# Mutations in a minibinder against a bacterial PIN domain protein

Target, a bacterial PIN domain protein: MNFLLDTHTLLWSLFEPTRLGRKGAEILGNADETIFVSVVSFWELSLKYSIGRLELNNVGPEDFPCLVRQAGFEVLPLAEADAATFHHLPRLEHKDPFDCLLIWQAISRKLTFISQDKACAAYKKQGLKVIW

Starting minibinder: MSKEEKLLKYIKKLEKINPFLASRLKKKMSEDPEFKEKMEEYVEDVKDYDPQELLIAFFRMFQEVEKEQENQ

Here is the predicted structure of the unmutated complex.
């Protein structure tokens, strides 16, 4: 089974693993599982860093593609179809464009989304599988 | 302390602070003996490293091994 991390789960998996939920921790602790991190998360990290909404110690946002690969995660690109078909995702309570695009990638590519955000549950009817 | 013992000590410390990274490192080393040998060459004495320093050392050592493999 293939998994996609939301941006907070990515940060916690690298730097604060005790903040992960039980199911997320079990999956991340299994080195045979395929864990994706989207380039959308890299853009979110870079933006939040540039506007002072994120602090990183001894690493910059540009380090994350390498950090992700070195941690044994796989980078999920933003494909043309991901971007072009995004309009199929209804605009529900979850309005953050980064979160919406991550959710759309999870649905359209049939990845299980690892996220603590309870607002993701609104997308289960759209085909989102979410765990924590 | 030998290079092998330093790497084992490093992995034990990493496992305490981030067992997910430790698990994935062990898997990579078991699947790639050349990677393991090179990690042993780059491992530092991490006796007094705090958790953030251990994480940065993980990424730095991995980076050095990847650079060496690219040049071959």

All structures and binding effects described here come from computation, and none has been measured.

## R24L, F59I and E66Y

The mutant carrying R24L, F59I and E66Y ranks worse than its parent, the starting design. In the parent, R24 on binder helix 2 hydrogen bonds to the backbone of target N30 and G72, which a leucine side chain cannot do. On helix 4, F59 lies against target L67 and Q70, while E66 only grazes Q70. The mutant has no reliable bound structure, and the mutations' effects cannot be separated.

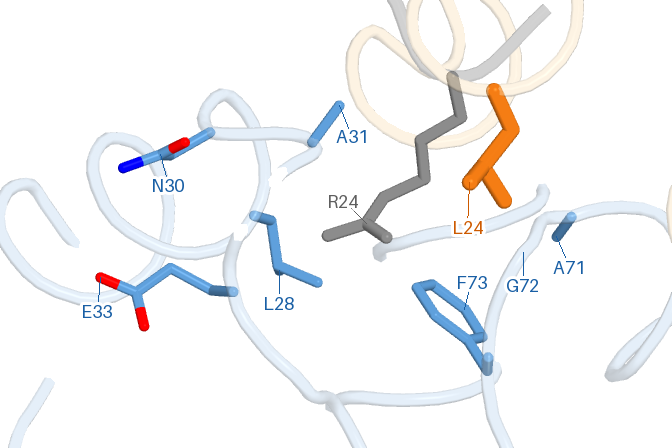
R24L overlaid on the parent's pose near target N30, A31, G72 and F73, with the old side chain gray, the new one orange and target residues blue. In every panel, a dashed line is a polar contact in that particular model; the description keeps to bonds found in a majority of the models.

## N18H, L55E and F62L

Predicted binding is reduced by N18H, L55E and F62L, and the placement of the binder becomes uncertain. The parent's loop residue N18 hydrogen bonds to the backbone of target S13 and L14, a geometry that histidine may not reproduce. L55E puts a charge where leucine meets target F15, and F62L shrinks the side chain resting on target Q70. Any of these could contribute.

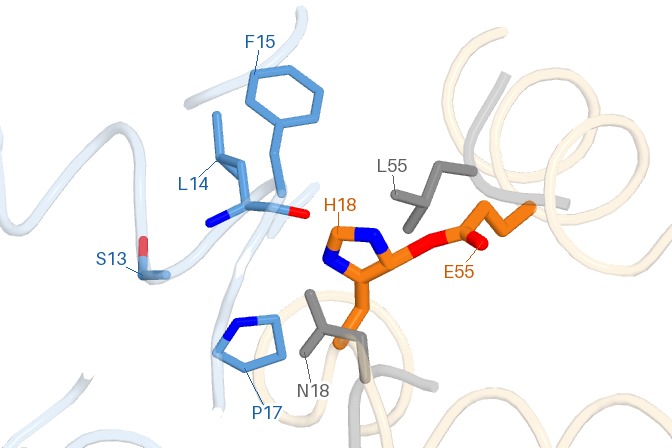
N18H and L55E overlaid on the parent's pose, with target S13, L14, F15 and P17.

## F20L, R24K and F58V

With F20L, R24K and F58V, the binder is less likely to bind, by the model. The parent's F20 covers target P17, L20, A25, L28 and G29, and F58 contacts target Q70; both replacements are smaller. Lysine keeps the charge of R24 but lacks its branched hydrogen-bonding group. No dependable pose shows which change matters.

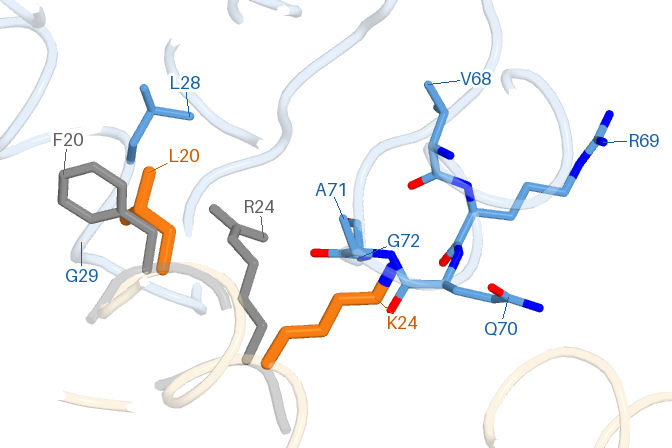
R24K and F20L overlaid on the parent's pose, near target L28, G29, A71 and G72.

## F20L, Q52N and F58Y

F20L, Q52N and F58Y leave predicted binding essentially unchanged, and the parent is retained. Binder L20 reaches only target S13 and L28, and the shorter N52 loses the hydrogen bond to the backbone of target N57. New hydrogen bonds may compensate: Y58 to the backbone of target Q70, E66 to Q70, and R24 to the backbone of target L28. F20L is thus tolerated in this combination.

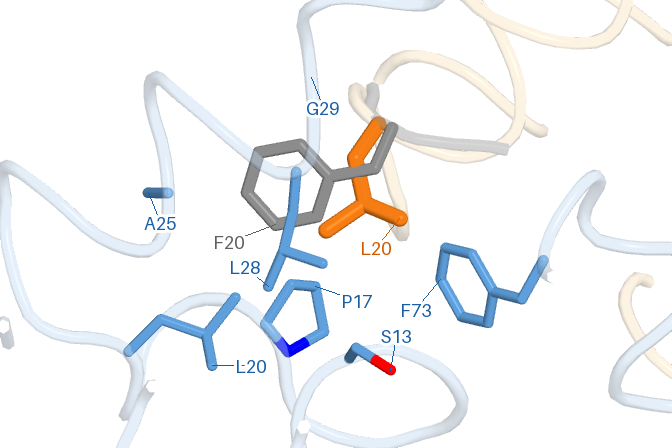
F20L with target S13, P17, L20, A25, L28 and G29.

## S23A, F59L and F62Y

The predicted effect of S23A, F59L and F62Y is negative. Alanine removes the hydroxyl through which binder S23 bonds to the backbone of target G29. The other mutations alter neighboring rings that meet target L67 and Q70, replacing one with a branched chain and adding a hydroxyl to the other. The resulting complex is too uncertain to assign new contacts.

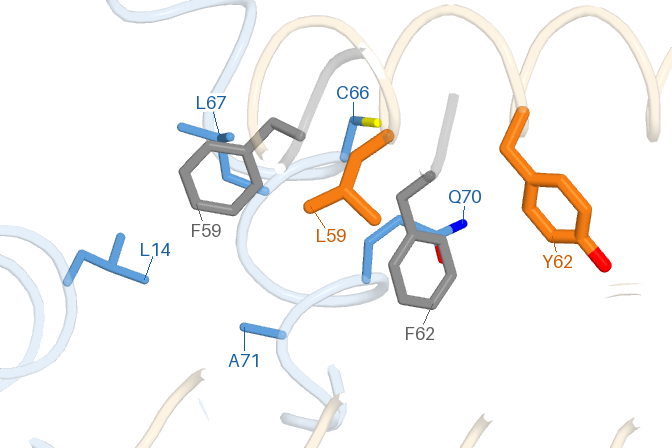
F59L and F62Y beside target L14, C66, L67, Q70 and A71.

## S23A

S23A alone improves predicted binding, and this mutant becomes the parent. A23 only brushes target G29 and A31, so the serine hydrogen bond is dispensable. Binder R24 exchanges its bond to the backbone of target G72 for one to A31, and E66 gains a hydrogen bond to target Q70. These shifts, or alanine's preference for helices, may explain the gain. The preceding loss therefore probably involves F59L, F62Y or both.

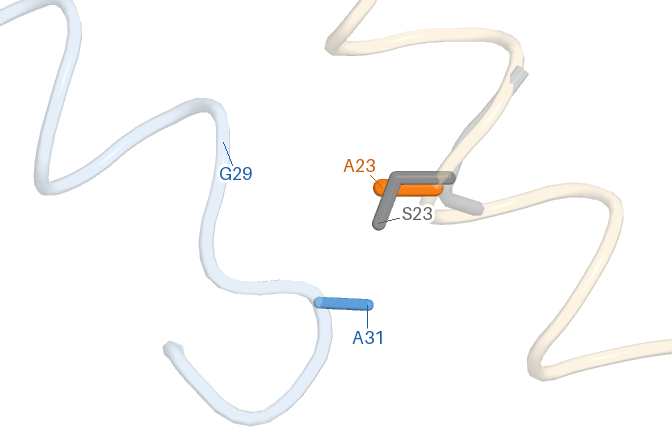
S23A next to target G29 and A31.

## L21N, F59L and F62M

Predicted binding is much weaker with L21N, F59L and F62M. Binder L21, which contacts target A71 in the starting complex, becomes polar, and the rings facing target L67 and Q70 are both removed. Disrupted nonpolar packing is a plausible cause, although the model gives no firm pose to confirm it.

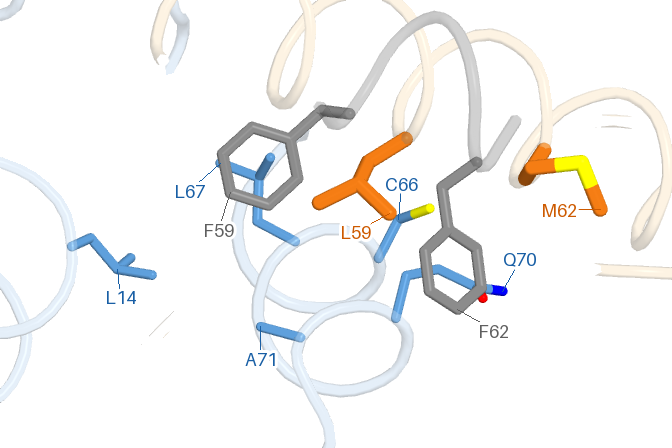
F59L and F62M with target C66, L67, Q70 and A71.

## I17L, F62H and Q63R

The combination of I17L, F62H and Q63R ranks far below the parent and has no well-defined binding mode. Binder I17 and Q63 make only marginal contact, with target P17 and Q70 respectively. F62 sits more closely against Q70, so a smaller, polar ring there is a reasonable suspect, though it is not tested alone.

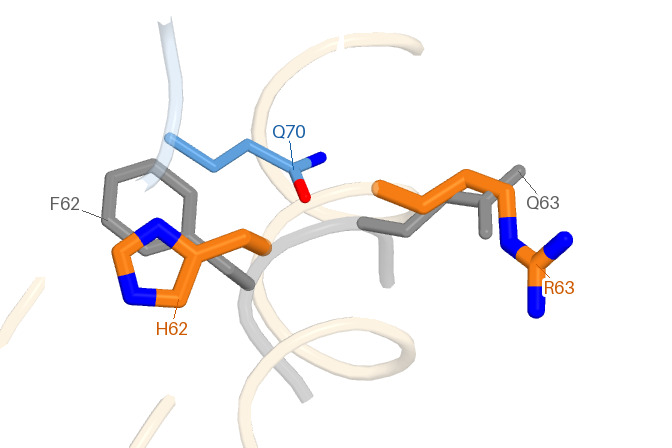
F62H and Q63R overlaid on the parent's pose, beside target Q70.

## K28R

On its own, K28R sharply reduces predicted binding. K28, on binder helix 2, has no persistent target contact in this parent, and arginine preserves its charge. The mutant nevertheless cannot be placed reliably on the target, a result the contacts do not explain.

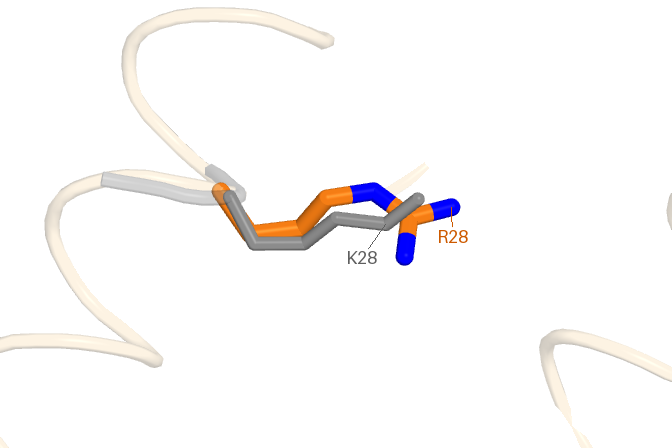
K28R, with no target residue close enough to be drawn.

## Y10M, F59I and Q63K

The mutant with Y10M, F59I and Q63K ranks better and replaces the parent. Binder I59 contacts target V59, D63 and L67, where phenylalanine met L67 and Q70. K63 forms a salt bridge with target D63, which suggests that a positive charge suits this site. Position 10 stays out of the interface.

Elsewhere, binder K28 and F35 now reach target Q70 as F58 leaves it, and R24 gains contact with target I35 while losing its bond to A31. The improvement belongs to the set, particularly as F59I also occurs in an earlier, worse-ranked mutant.

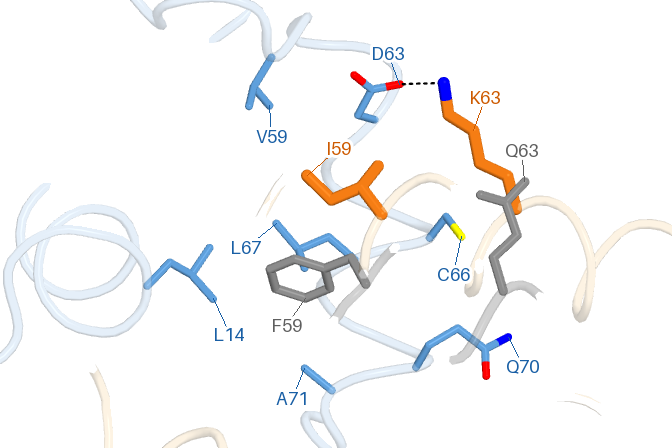
F59I and Q63K with target V59, D63, L67 and Q70.

## L25I, L55M and E70Q

Predicted binding is stronger with L25I, L55M and E70Q, and all are carried forward. Binder M55 rests on target F15, as leucine did, and its flexible nonpolar chain is a reasonable partner for that ring. I25 only skims target A71, and binder position 70 has no lasting contact before or after. These nearly unchanged contacts do not account for the gain.

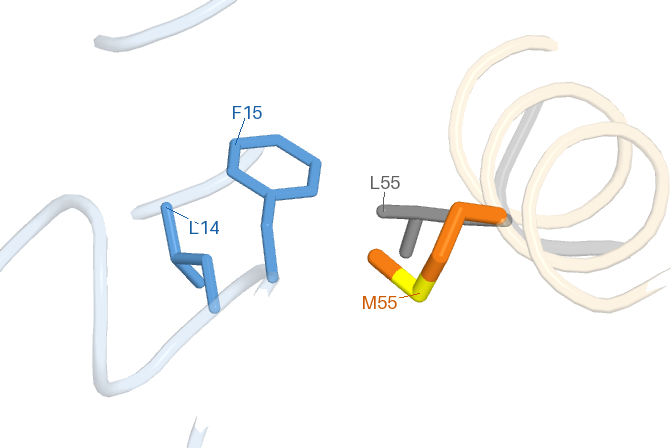
L55M beside target L14 and F15.

## K28E, F62Y and E66Q

K28E, F62Y and E66Q have a strongly negative predicted effect, leaving no trustworthy pose. In the parent, K28 now hydrogen bonds to the backbone of target R69, E66 forms a salt bridge with R69 and a hydrogen bond with target Q70, and F62 contacts target L67 and Q70. Glutamate at 28 cannot donate lysine's hydrogen bond, and neutral glutamine at 66 cannot form the salt bridge. Both losses may add to any cost of the hydroxyl at 62.

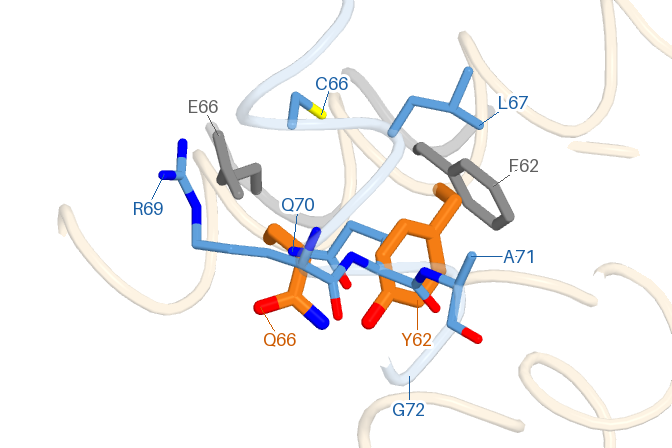
F62Y and E66Q overlaid on the parent's pose, with target C66, L67, R69 and Q70.

## N18Y, A23V and R24Y

By the model, N18Y, A23V and R24Y make binding far less likely. The parent's N18 bonds to the backbone of target S13 and L14, and R24 now bonds to that of target L28, N30 and E33. Bulky tyrosines are unlikely to reproduce either arrangement, and valine adds volume near target G29 and A31. The mutant's own contacts cannot be resolved.

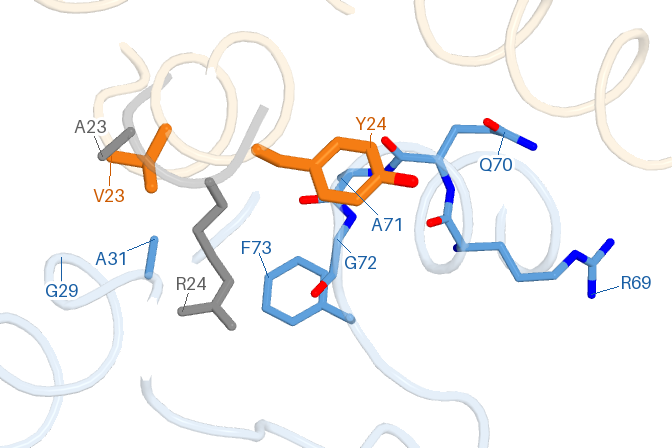
R24Y and A23V overlaid on the parent's pose, near target G29, A31, G72 and F73.

## F20H and K28R

Together, F20H and K28R improve predicted binding and give the next parent. Binder H20 keeps a ring against target P17, L20 and L28, adding S13 while leaving A25 and G29. R28 retains the bond to the backbone of target R69 and adds hydrogen bonds to the backbone and side chain of Q70. Binder L21 also settles against target F73, and I25 against A71.

K28R alone was strongly unfavorable in an earlier parent, where position 28 made no stable contact. Its effect thus appears to depend on F20H or on the intervening mutations, after which position 28 reaches the target.

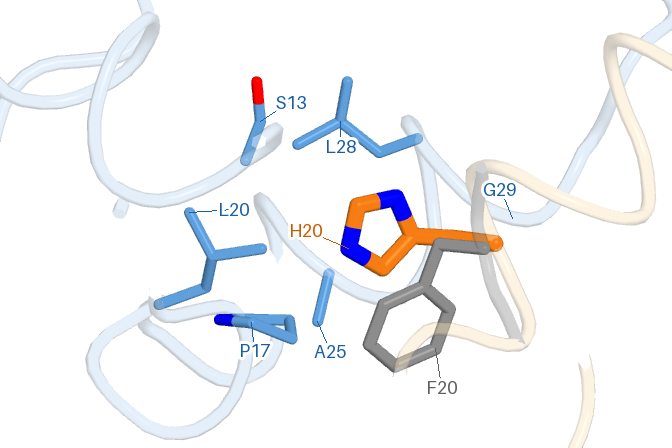
F20H among target S13, P17, L20, A25, L28 and G29.

## K3R, K47S and Y49F

The predicted effect of K3R, K47S and Y49F is positive, and the mutant is adopted as the parent. None of these positions, in binder helix 1 and the loop before helix 4, holds a target contact before or after. On helix 4, however, Q52 gains a hydrogen bond to the backbone of target L56, M55 reaches target L67, and I56 reaches target V59. The mutations may act indirectly by adjusting how this helix sits.

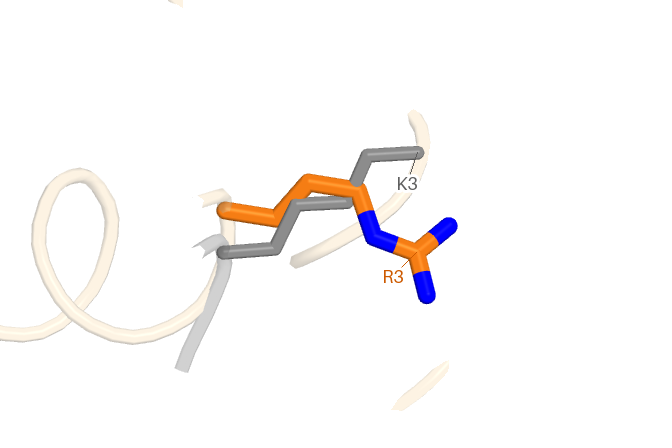
K3R, with no target residue near enough to appear.

## H20F, R28K and M55L

Restoring the starting residues through H20F, R28K and M55L weakens predicted binding. F20 covers more of the target but loses the hydrogen bond that H20 makes, in this parent, to the backbone of target A25. K28 bonds to the backbone of target R69 and gives up arginine's hydrogen bonds to Q70. L55 keeps target F15 but loses L67, and binder Q52 loses its bond to target L56. These losses plausibly outweigh the broader packing at position 20.

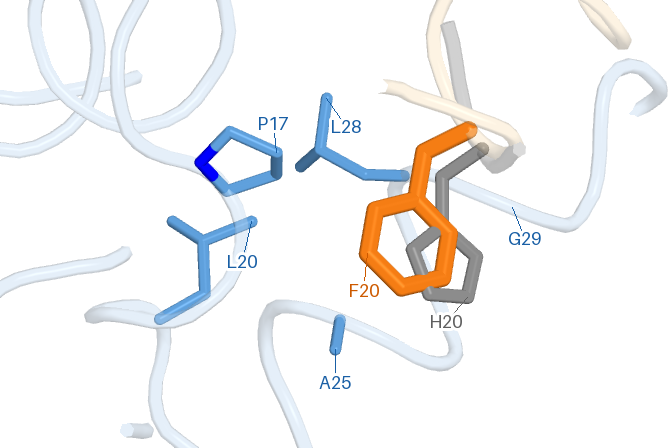
H20F with target P17, L20, A25, L28 and G29.

## R24Q and M55Q

R24Q and M55Q greatly reduce predicted binding, and no convincing complex emerges. The parent's R24 bonds to the backbone of target L28, N30 and E33 while lying against A31, I35 and F73. Shorter, neutral glutamine probably cannot span this site. At binder position 55, it places a polar amide against the nonpolar target residues F15 and L67.

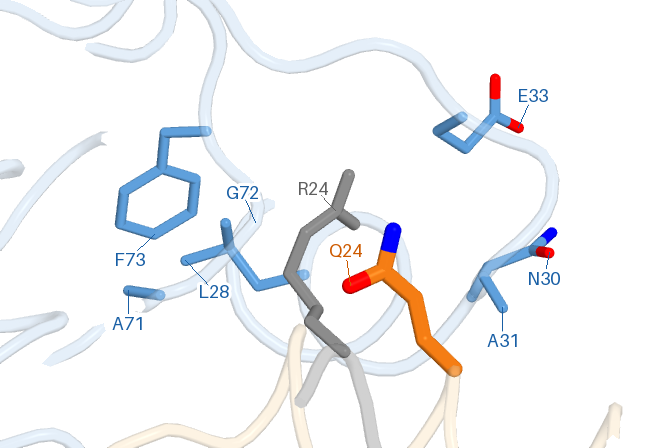
R24Q near target L28, N30, A31, E33 and F73.

## R24L, I25M and F62A

The mutant bearing R24L, I25M and F62A ranks much worse than the parent. Leucine removes the hydrogen bonds from binder R24 to the target backbone, methionine reshapes the contact with target A71, and alanine deletes the ring covering target L67, Q70 and A71. The pose is unreliable, so the share of each mutation is unknown.

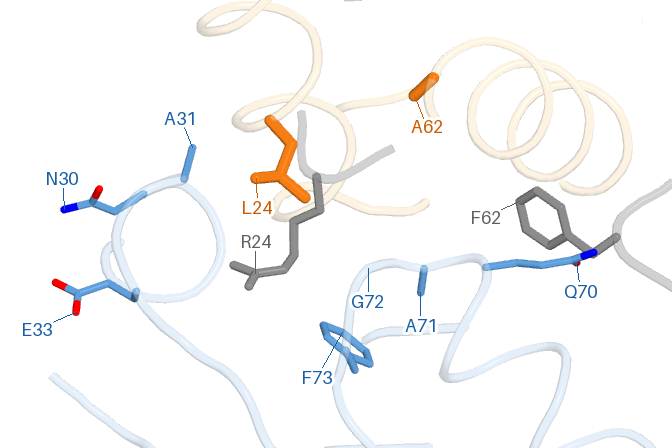
R24L and F62A with target N30, A31, E33, Q70, A71 and F73.

## Final design

The best design is the parent established by K3R, K47S and Y49F, which also carries Y10M, F20H, S23A, L25I, K28R, L55M, F59I, Q63K and E70Q. It ranks far above the starting design, and its interface is predicted with confidence.

Final sequence: MSREEKLLKMIKKLEKINPHLAARIKKRMSEDPEFKEKMEEYVEDVSDFDPQELMIAFIRMFKEVEKEQQNQ

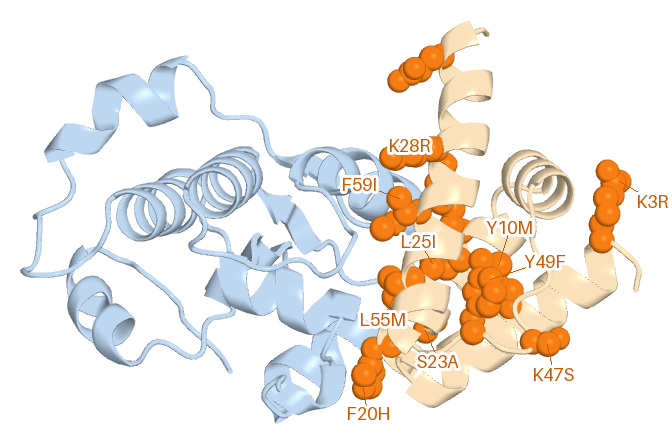
The whole final complex, with the target pale blue, the binder pale orange and side chains that differ from the start shown as orange spheres.

## What the predictions favor against this target

Around binder helix 2, the predictions favor side chains that hydrogen bond to the target backbone: N18 to target S13 and L14, H20 to target A25, and R24 to target L28, N30 and E33. Alanine is preferred to serine at 23. Nonpolar L21 meets target L14 and F73, I25 meets target A71, and K27 pairs with target D32. Arginine at 28, bonding to target Q70, is favored only in the later background, alongside H20.

On helix 4, they favor a nonpolar strip of M55, I56, I59 and F62 over target F15, V59, L67 and A71. Polar partners border it: binder Q52 for the backbone of target L56 and N57, K63 for target D63, and E66 for target R69 and Q70.

The changes to avoid are replacing binder N18, R24 or F62, placing polar residues at 21 or 55, and removing the charge at 66 or reversing it at 28. Every mutant containing one of these ranks worse, although each carries other mutations too, so the predictions argue against them without isolating their individual costs.